Mutating a minibinder against a hydrogenase maturation protease

The target is a hydrogenase maturation protease from Oxalobacteraceae, or possibly one domain of it. The binder is a helical miniprotein of 76 residues.

Target sequence: MNPIRIIGIGSPFSGDRMAWDAVDAIARSGMLDRFPKGIVQIFCTGAPATDLLPMMSGAKAAILIDTVISGALPGTVRKIDASEMMIETANLSSHALGVPECLALGNSLGVLPKTVLLYGVEIREDGTDDDATAQMAELLRAIANELDVLVRLDERAPAQHRSRANGNDG

Starting binder: PSAQRRRLLRVLRMLPPDIGRVILEAYDELGLDEPVEPSEYETVKERVRRYLEERGQPADTIEKGQAVIIAVLIAQ

Folding the sequences together gives this model.
């Protein structure tokens, strides 16, 4: 069974570490304990331009976590399918490769997982909301629910039919 | 021409020609038109970085070169 990969995109700088904290919280929460070892794998990166596609390679699904500054209310959690993010871009001439550009590159080469989801969390550039704990809880709940969906899709064949469904541990 | 090199050329159409040219040069001169094990990807990234830095390329071009070449190697 190909794994599901959760990838926190951020940096060690203040105001940009939330996705890494979310991955740490997922690891500490025990939410992955309900799955066989190796089915859900977690990663953090500070260099998504060159790390993201290798980290997604071979996965059946990737859940990306990133922060955004887009003018929405801080703490807003949005789930965005990769197909909605990928505007076909005729060029990668922008100064930096962001997540949409990396996904477009991977799509053009056919190397993306079947499902790629971005959970974007709105933040303010100059400060943090006192609701940081609440937004983390909402994010983790959403990801736990998403994992249940993604694992159940793999098991849509009749349960117990061969008693080895989804048994490919890494 | 190899399938891997054809995939690279297709991706390079997404870039300004002067940037695409230096990335293709790095790919050819570093001998990257061959299967590369995932364990070697960090070495490839460093080789591409050094090659392009020595030729005065700006940081964003180096990053694009690394990203494009690694993506093509993954697609092999």

The site on the target combines a helical stretch carrying Ala49, Thr50, Asp51, Leu53 and Pro54, a loop running from Leu92 to Leu97, and a hydrophobic patch of Leu105, Leu109 and Val111. The binder meets it mainly with its first and fourth helices. All structures and binding outcomes here are computed, and none has been measured. Every mutation is in the binder, and each design is made from and compared with the running best, initially the starting binder.

Lys64Gly is predicted to weaken binding sharply. This lysine, on the fourth helix, hydrogen-bonds to the backbone of the target's Leu92 and Ser94 and lies against Leu97. The variant cannot be placed reliably, plausibly because glycine both removes that anchor and destabilizes the helix.

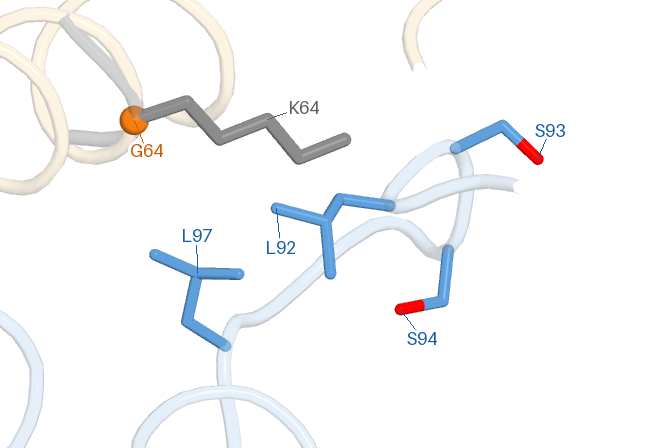
Lys64Gly overlaid on the earlier pose near the target's Leu92, Ser94 and Leu97, with the old side chain gray, the new one orange and target residues blue. Dashes in these pictures mark polar contacts in a single prediction; the description keeps to bonds found in a majority of the models.

Ala75Val appears to impair predicted binding. Near the end of the fourth helix, the alanine only grazes the target's Leu109 and Val111, whereas valine rests against Val111. The added contact does not explain the loss, though a β-branched residue may sit poorly in this helix.

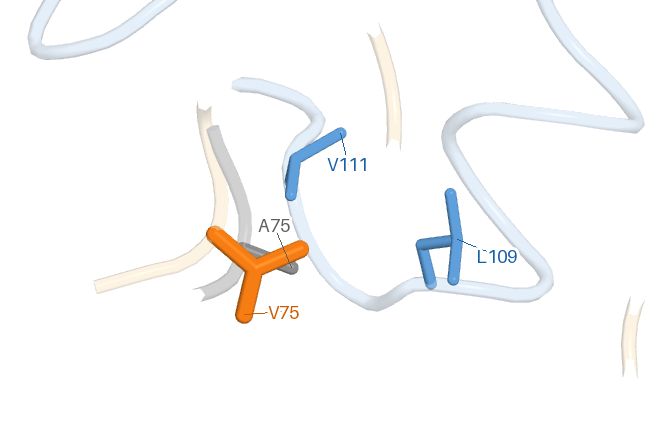
Ala75Val beside the target's Leu109 and Val111.

Engineered into the running best, Val11Phe, Met14Phe and Leu15Ile greatly loosen modelled binding. Val11, on the first helix, normally covers the target's Leu105 and Leu109, while the binder's Met14 and Leu15 meet the target's Leu92. No dependable pose emerges. Two new rings may be too bulky, but the mutations cannot be judged separately.

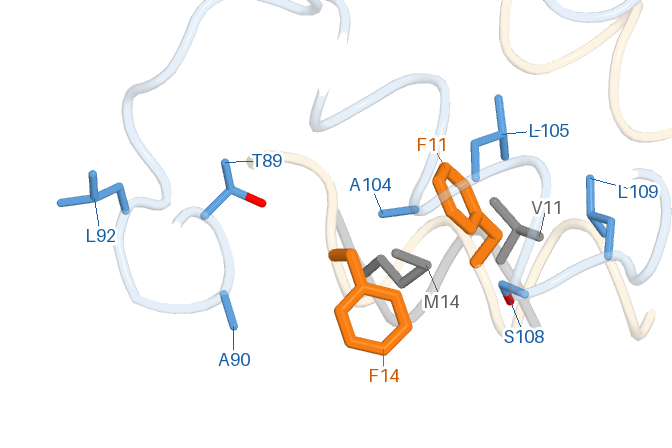
Val11Phe and Met14Phe near the target's Leu92, Leu105 and Leu109.

Ala75Phe weakens predicted binding severely, more than valine does. The light touch on the target's Leu109 and Val111 gives way to an uncertain complex, suggesting that this edge of the patch does not welcome a larger side chain.

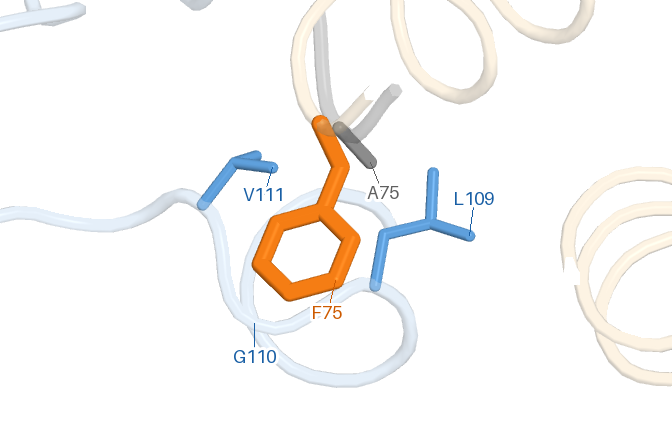
Ala75Phe with the target's Leu109, Gly110 and Val111.

Leu15Ile, Asp60Gly and Glu63Gln together appear to impair modelled binding badly. Isoleucine still meets the target's Leu92, and glutamine keeps Ala49 while adding a hydrogen bond to the Leu97 backbone. Glycine, however, nearly lets go of the target's His95, and the binder's Lys64 and Val68 lose their packing on Leu97 and Leu105. Those losses may outweigh the new bond, though no single mutation can be blamed.

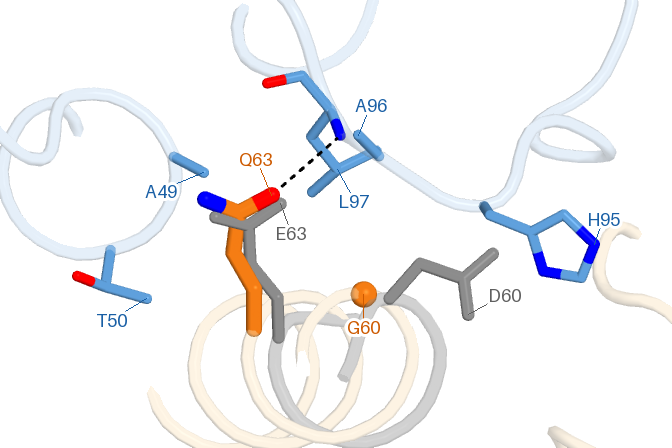
Glu63Gln and Asp60Gly near the target's Ala49, His95 and Leu97.

Introduced into the running best, Ala67Pro greatly loosens computed binding. This alanine sits in the middle of the fourth helix, lightly touching the target's Ala49, Thr50, Leu97 and Leu105. Proline lacks the amide hydrogen that a helix needs, so a distorted backbone could explain why no reliable pose is found.

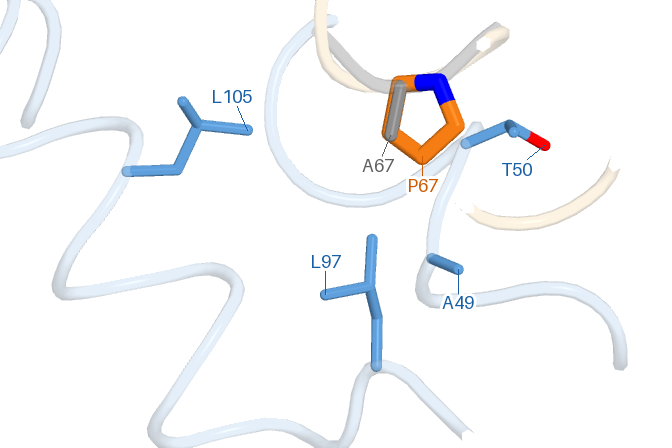
Ala67Pro overlaid on the earlier pose among the target's Ala49, Thr50, Leu97 and Leu105.

Arg10Leu, Glu63Asp and Ala75Gly are predicted to weaken binding sharply. Leucine cannot make the arginine's hydrogen bond to the target's Ser108 backbone, aspartate shortens the side chain lying on Ala49, and glycine removes the methyl beside Leu109 and Val111. Any of these could contribute, and the complex is too uncertain to say which.

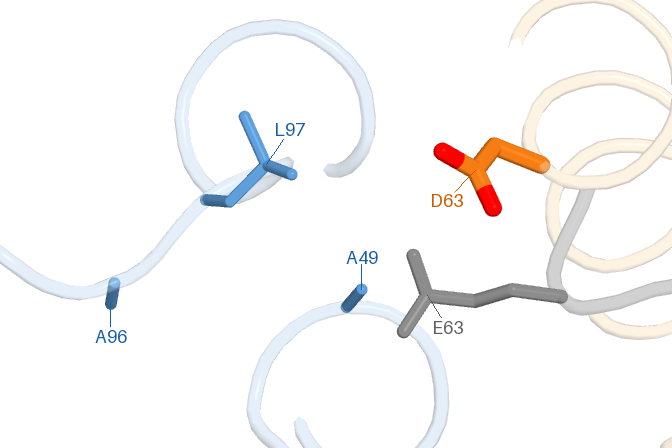
Glu63Asp near the target's Ala49, Ala96 and Leu97.

Arg13Glu, Glu34Gly and Tyr51Phe appear to improve predicted binding. These positions lie in the binder's first helix, a loop and the third helix, and none touches the target consistently before or after. The binder's Met14 even loses its backbone hydrogen bond to the target's Leu92, so contacts do not explain the gain. All three mutations are carried forward as the new running best.

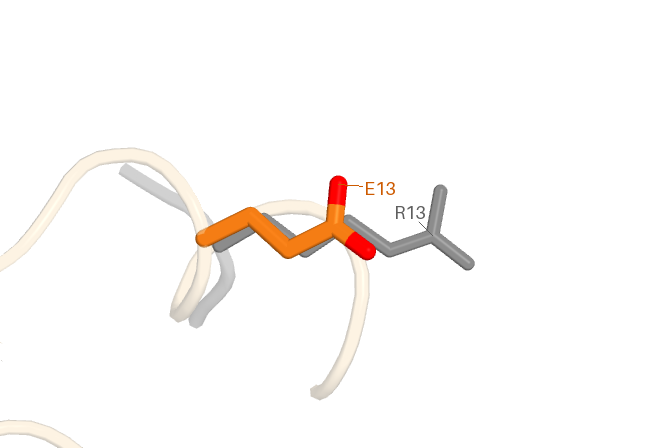
Arg13Glu, with no target residue near enough to draw.

Built into this running best, Arg10Met, Pro16Glu and Ala75Phe loosen modelled binding considerably. Methionine, like the arginine in this background, only brushes the target's Ser108, and glutamate gives up the proline's contact with Ser93. Phenylalanine lies against the target's Gly110 and Val111, while the binder's Lys64 shifts its hydrogen bond from Ser94 to Leu92. Ala75Phe is a suspect, given its earlier result alone, but the others may contribute.

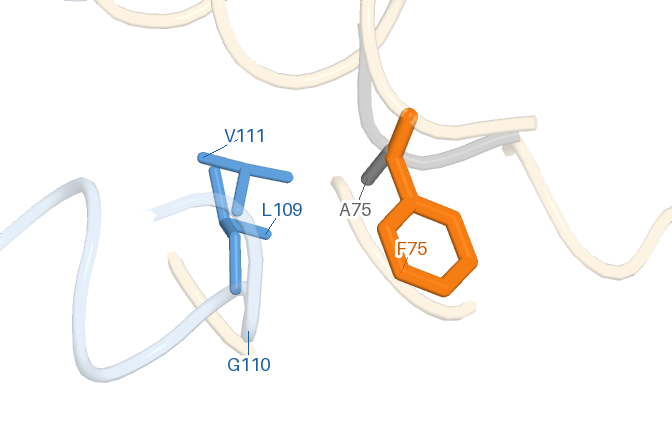
Ala75Phe against the target's Leu109, Gly110 and Val111.

Glu63Pro weakens predicted binding severely. The contact with the target's Ala49 disappears and the binder shifts, pulling its Arg7, Met14 and Pro16 off the target's Leu109, Leu92 and Ser93. Proline probably disturbs the fourth helix, with consequences across the interface.

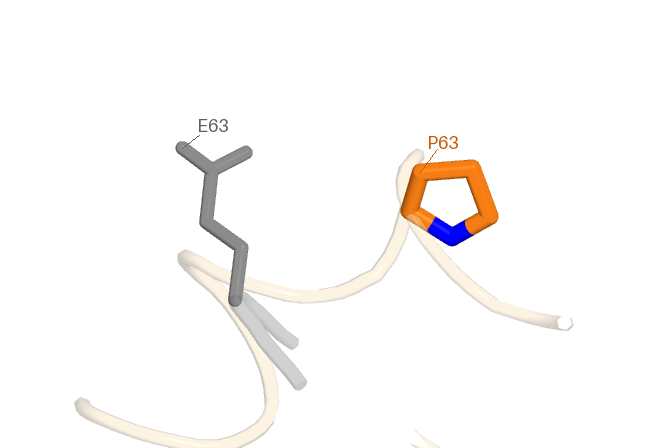
Glu63Pro with the old binder overlaid on the new pose and no target residue near enough to draw.

Ala67Ser appears to impair computed binding. In place of the alanine's light contacts, serine hydrogen-bonds to the target's Ala49 backbone, and the binder's Asp60 picks up Ala96. These gains do not account for the result, but burying a hydroxyl near leucines may cost more than the bond returns.

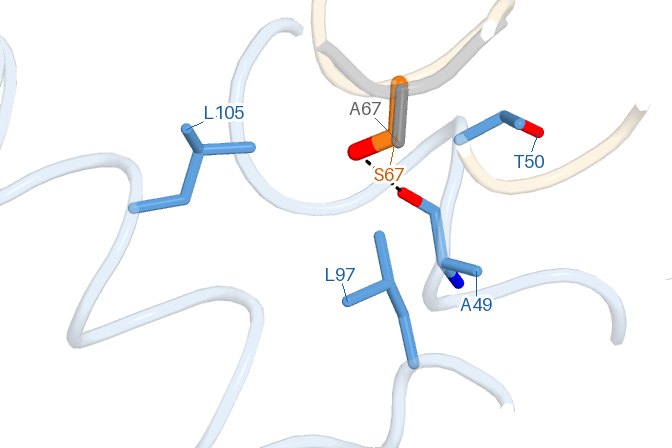
Ala67Ser among the target's Ala49, Thr50, Leu97 and Leu105.

Engineered into the running best, Ile70Leu roughly preserves predicted binding. Isoleucine on the fourth helix rests on the target's Pro54, whereas leucine merely skims Thr50, and the binder's Lys64 gains a hydrogen bond to the Leu92 backbone. The position seems to tolerate either shape, and isoleucine stays.

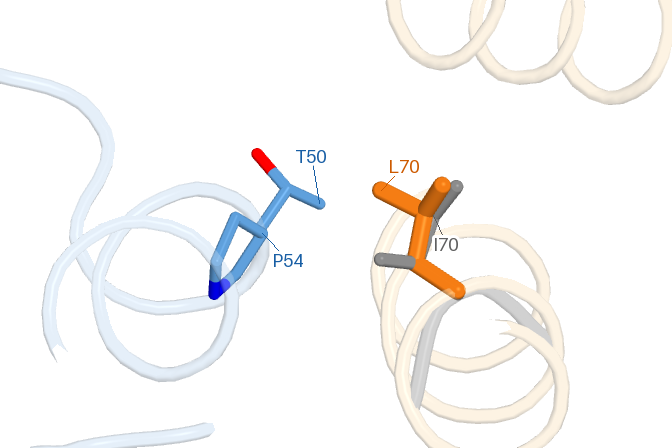
Ile70Leu beside the target's Thr50 and Pro54.

Glu63Asp, now alone, is predicted to weaken binding sharply. Aspartate leaves the target's Ala49 and only grazes Thr50 and Leu97, although the binder's Lys64 again gains the Leu92 bond. Since the charge is unchanged, glutamate's extra reach or its greater helix propensity is probably what matters.

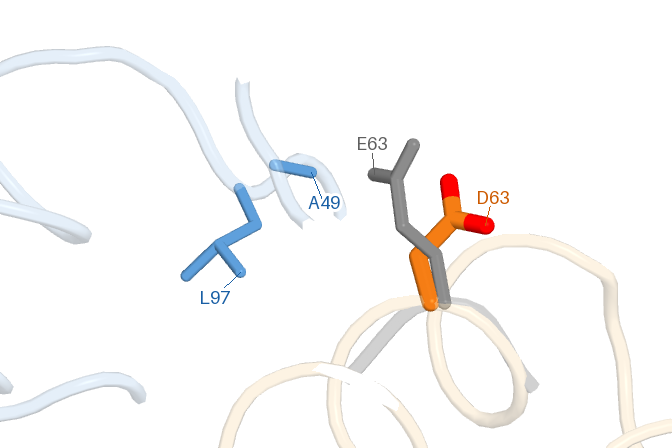
Glu63Asp near the target's Ala49 and Leu97.

Ala67Leu appears to impair modelled binding badly. Leucine reaches the target's Cys102 and Leu105, and the binder's Lys45 and Ile74 gain contacts with the Thr50 backbone and Ser57. But the binder's Pro16 and Val72 come off the target's Ser93 and Leu109, as though the larger side chain wedges the surfaces apart.

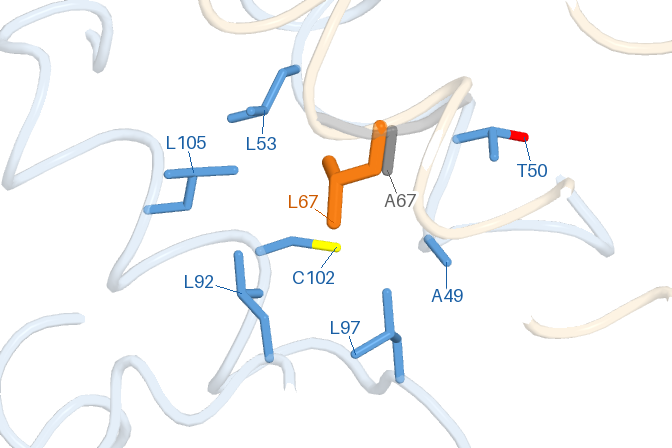
Ala67Leu among the target's Ala49, Leu97, Cys102 and Leu105.

Introduced into the running best, Ile74Arg greatly loosens predicted binding. The isoleucine, late in the fourth helix, nestles among the target's Leu53, Pro54 and Val111. Arginine yields no trustworthy pose, probably because its long, charged side chain suits this hydrophobic spot poorly.

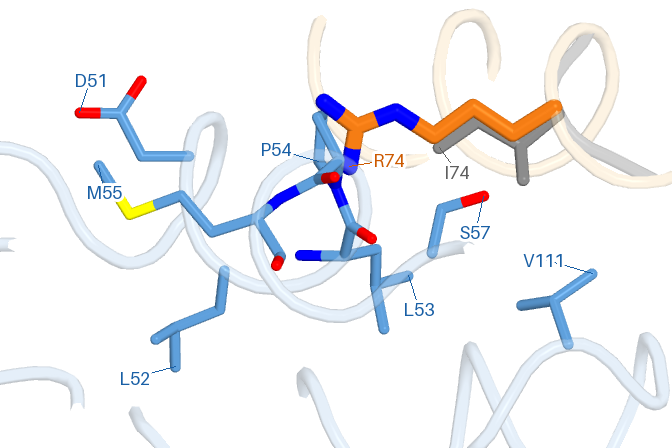
Ile74Arg overlaid on the earlier pose near the target's Leu53, Pro54 and Val111.

Ala67Met weakens computed binding severely. Methionine presses against the target's Ala49, Glu101, Cys102 and Leu105, and the binder's Lys64 forms a salt bridge with Glu101. Meanwhile the binder's Met14, Leu15 and Pro16 all release the target's Leu92 or Ser93. As with leucine, local gains seem to come at the expense of the wider fit.

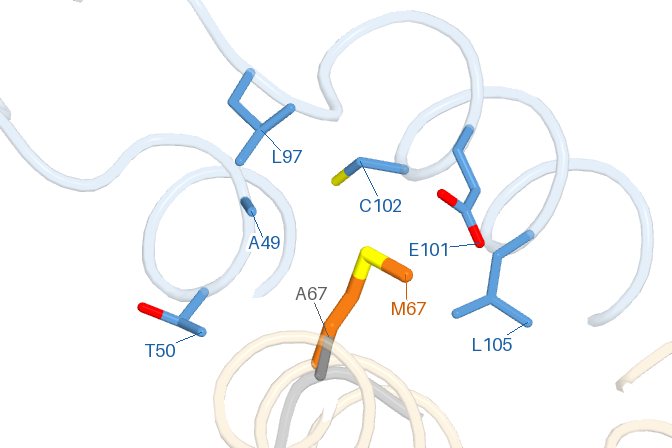
Ala67Met among the target's Ala49, Glu101, Cys102 and Leu105.

Tyr41Trp appears to improve predicted binding. The tyrosine, on the third helix, makes no consistent target contact, but tryptophan reaches Pro54 and Ser57. Nearby, the binder's Lys45 moves its hydrogen bond from the target's Thr50 side chain to the backbone. Aromatic rings pack well against proline, and the larger indole probably closes a gap that tyrosine leaves open. This becomes the running best.

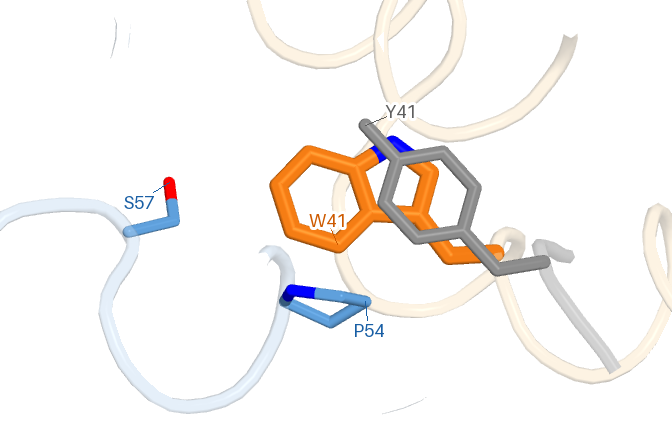
Tyr41Trp beside the target's Pro54 and Ser57.

The best design overall therefore carries Arg13Glu, Glu34Gly, Tyr41Trp and Tyr51Phe. It is predicted to bind far better than the starting binder, with a confidently modelled interface.

Final binder: PSAQRRRLLRVLEMLPPDIGRVILEAYDELGLDGPVEPSEWETVKERVRRFLEERGQPADTIEKGQAVIIAVLIAQ

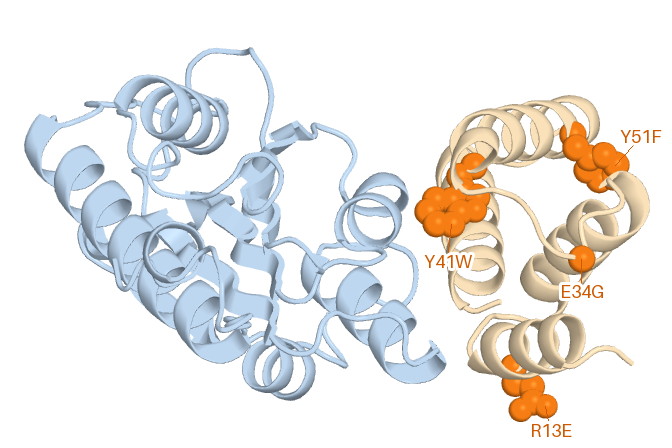
The final complex, with the target pale blue, the binder pale orange and side chains that differ from the start shown as orange spheres.

The predictions favor a binder that covers the target's hydrophobic surface with moderately sized side chains. Val11, Ala71 and Val72 lie over the target's Leu105 and Leu109, helped by Arg7, and Ile74 sits against Leu53, Pro54 and Val111. Binder position 70 accepts isoleucine or leucine, and a large aromatic at 41 extends the interface over the target's Pro54 and Ser57.

The favored polar residues are long ones: Lys64 to hold the backbone of the target's Ser94 and His95, and Glu63 to reach Ala49. Lys45 also pairs with the target's Thr50 and Asp51, although no mutation tests it. Binder positions 67 and 75 do best as alanine, even where a replacement makes more contacts. The predictions argue against bulk at either, a hydroxyl at 67, a shorter acid at 63, arginine at 74, glycine at 64, and proline within the fourth helix.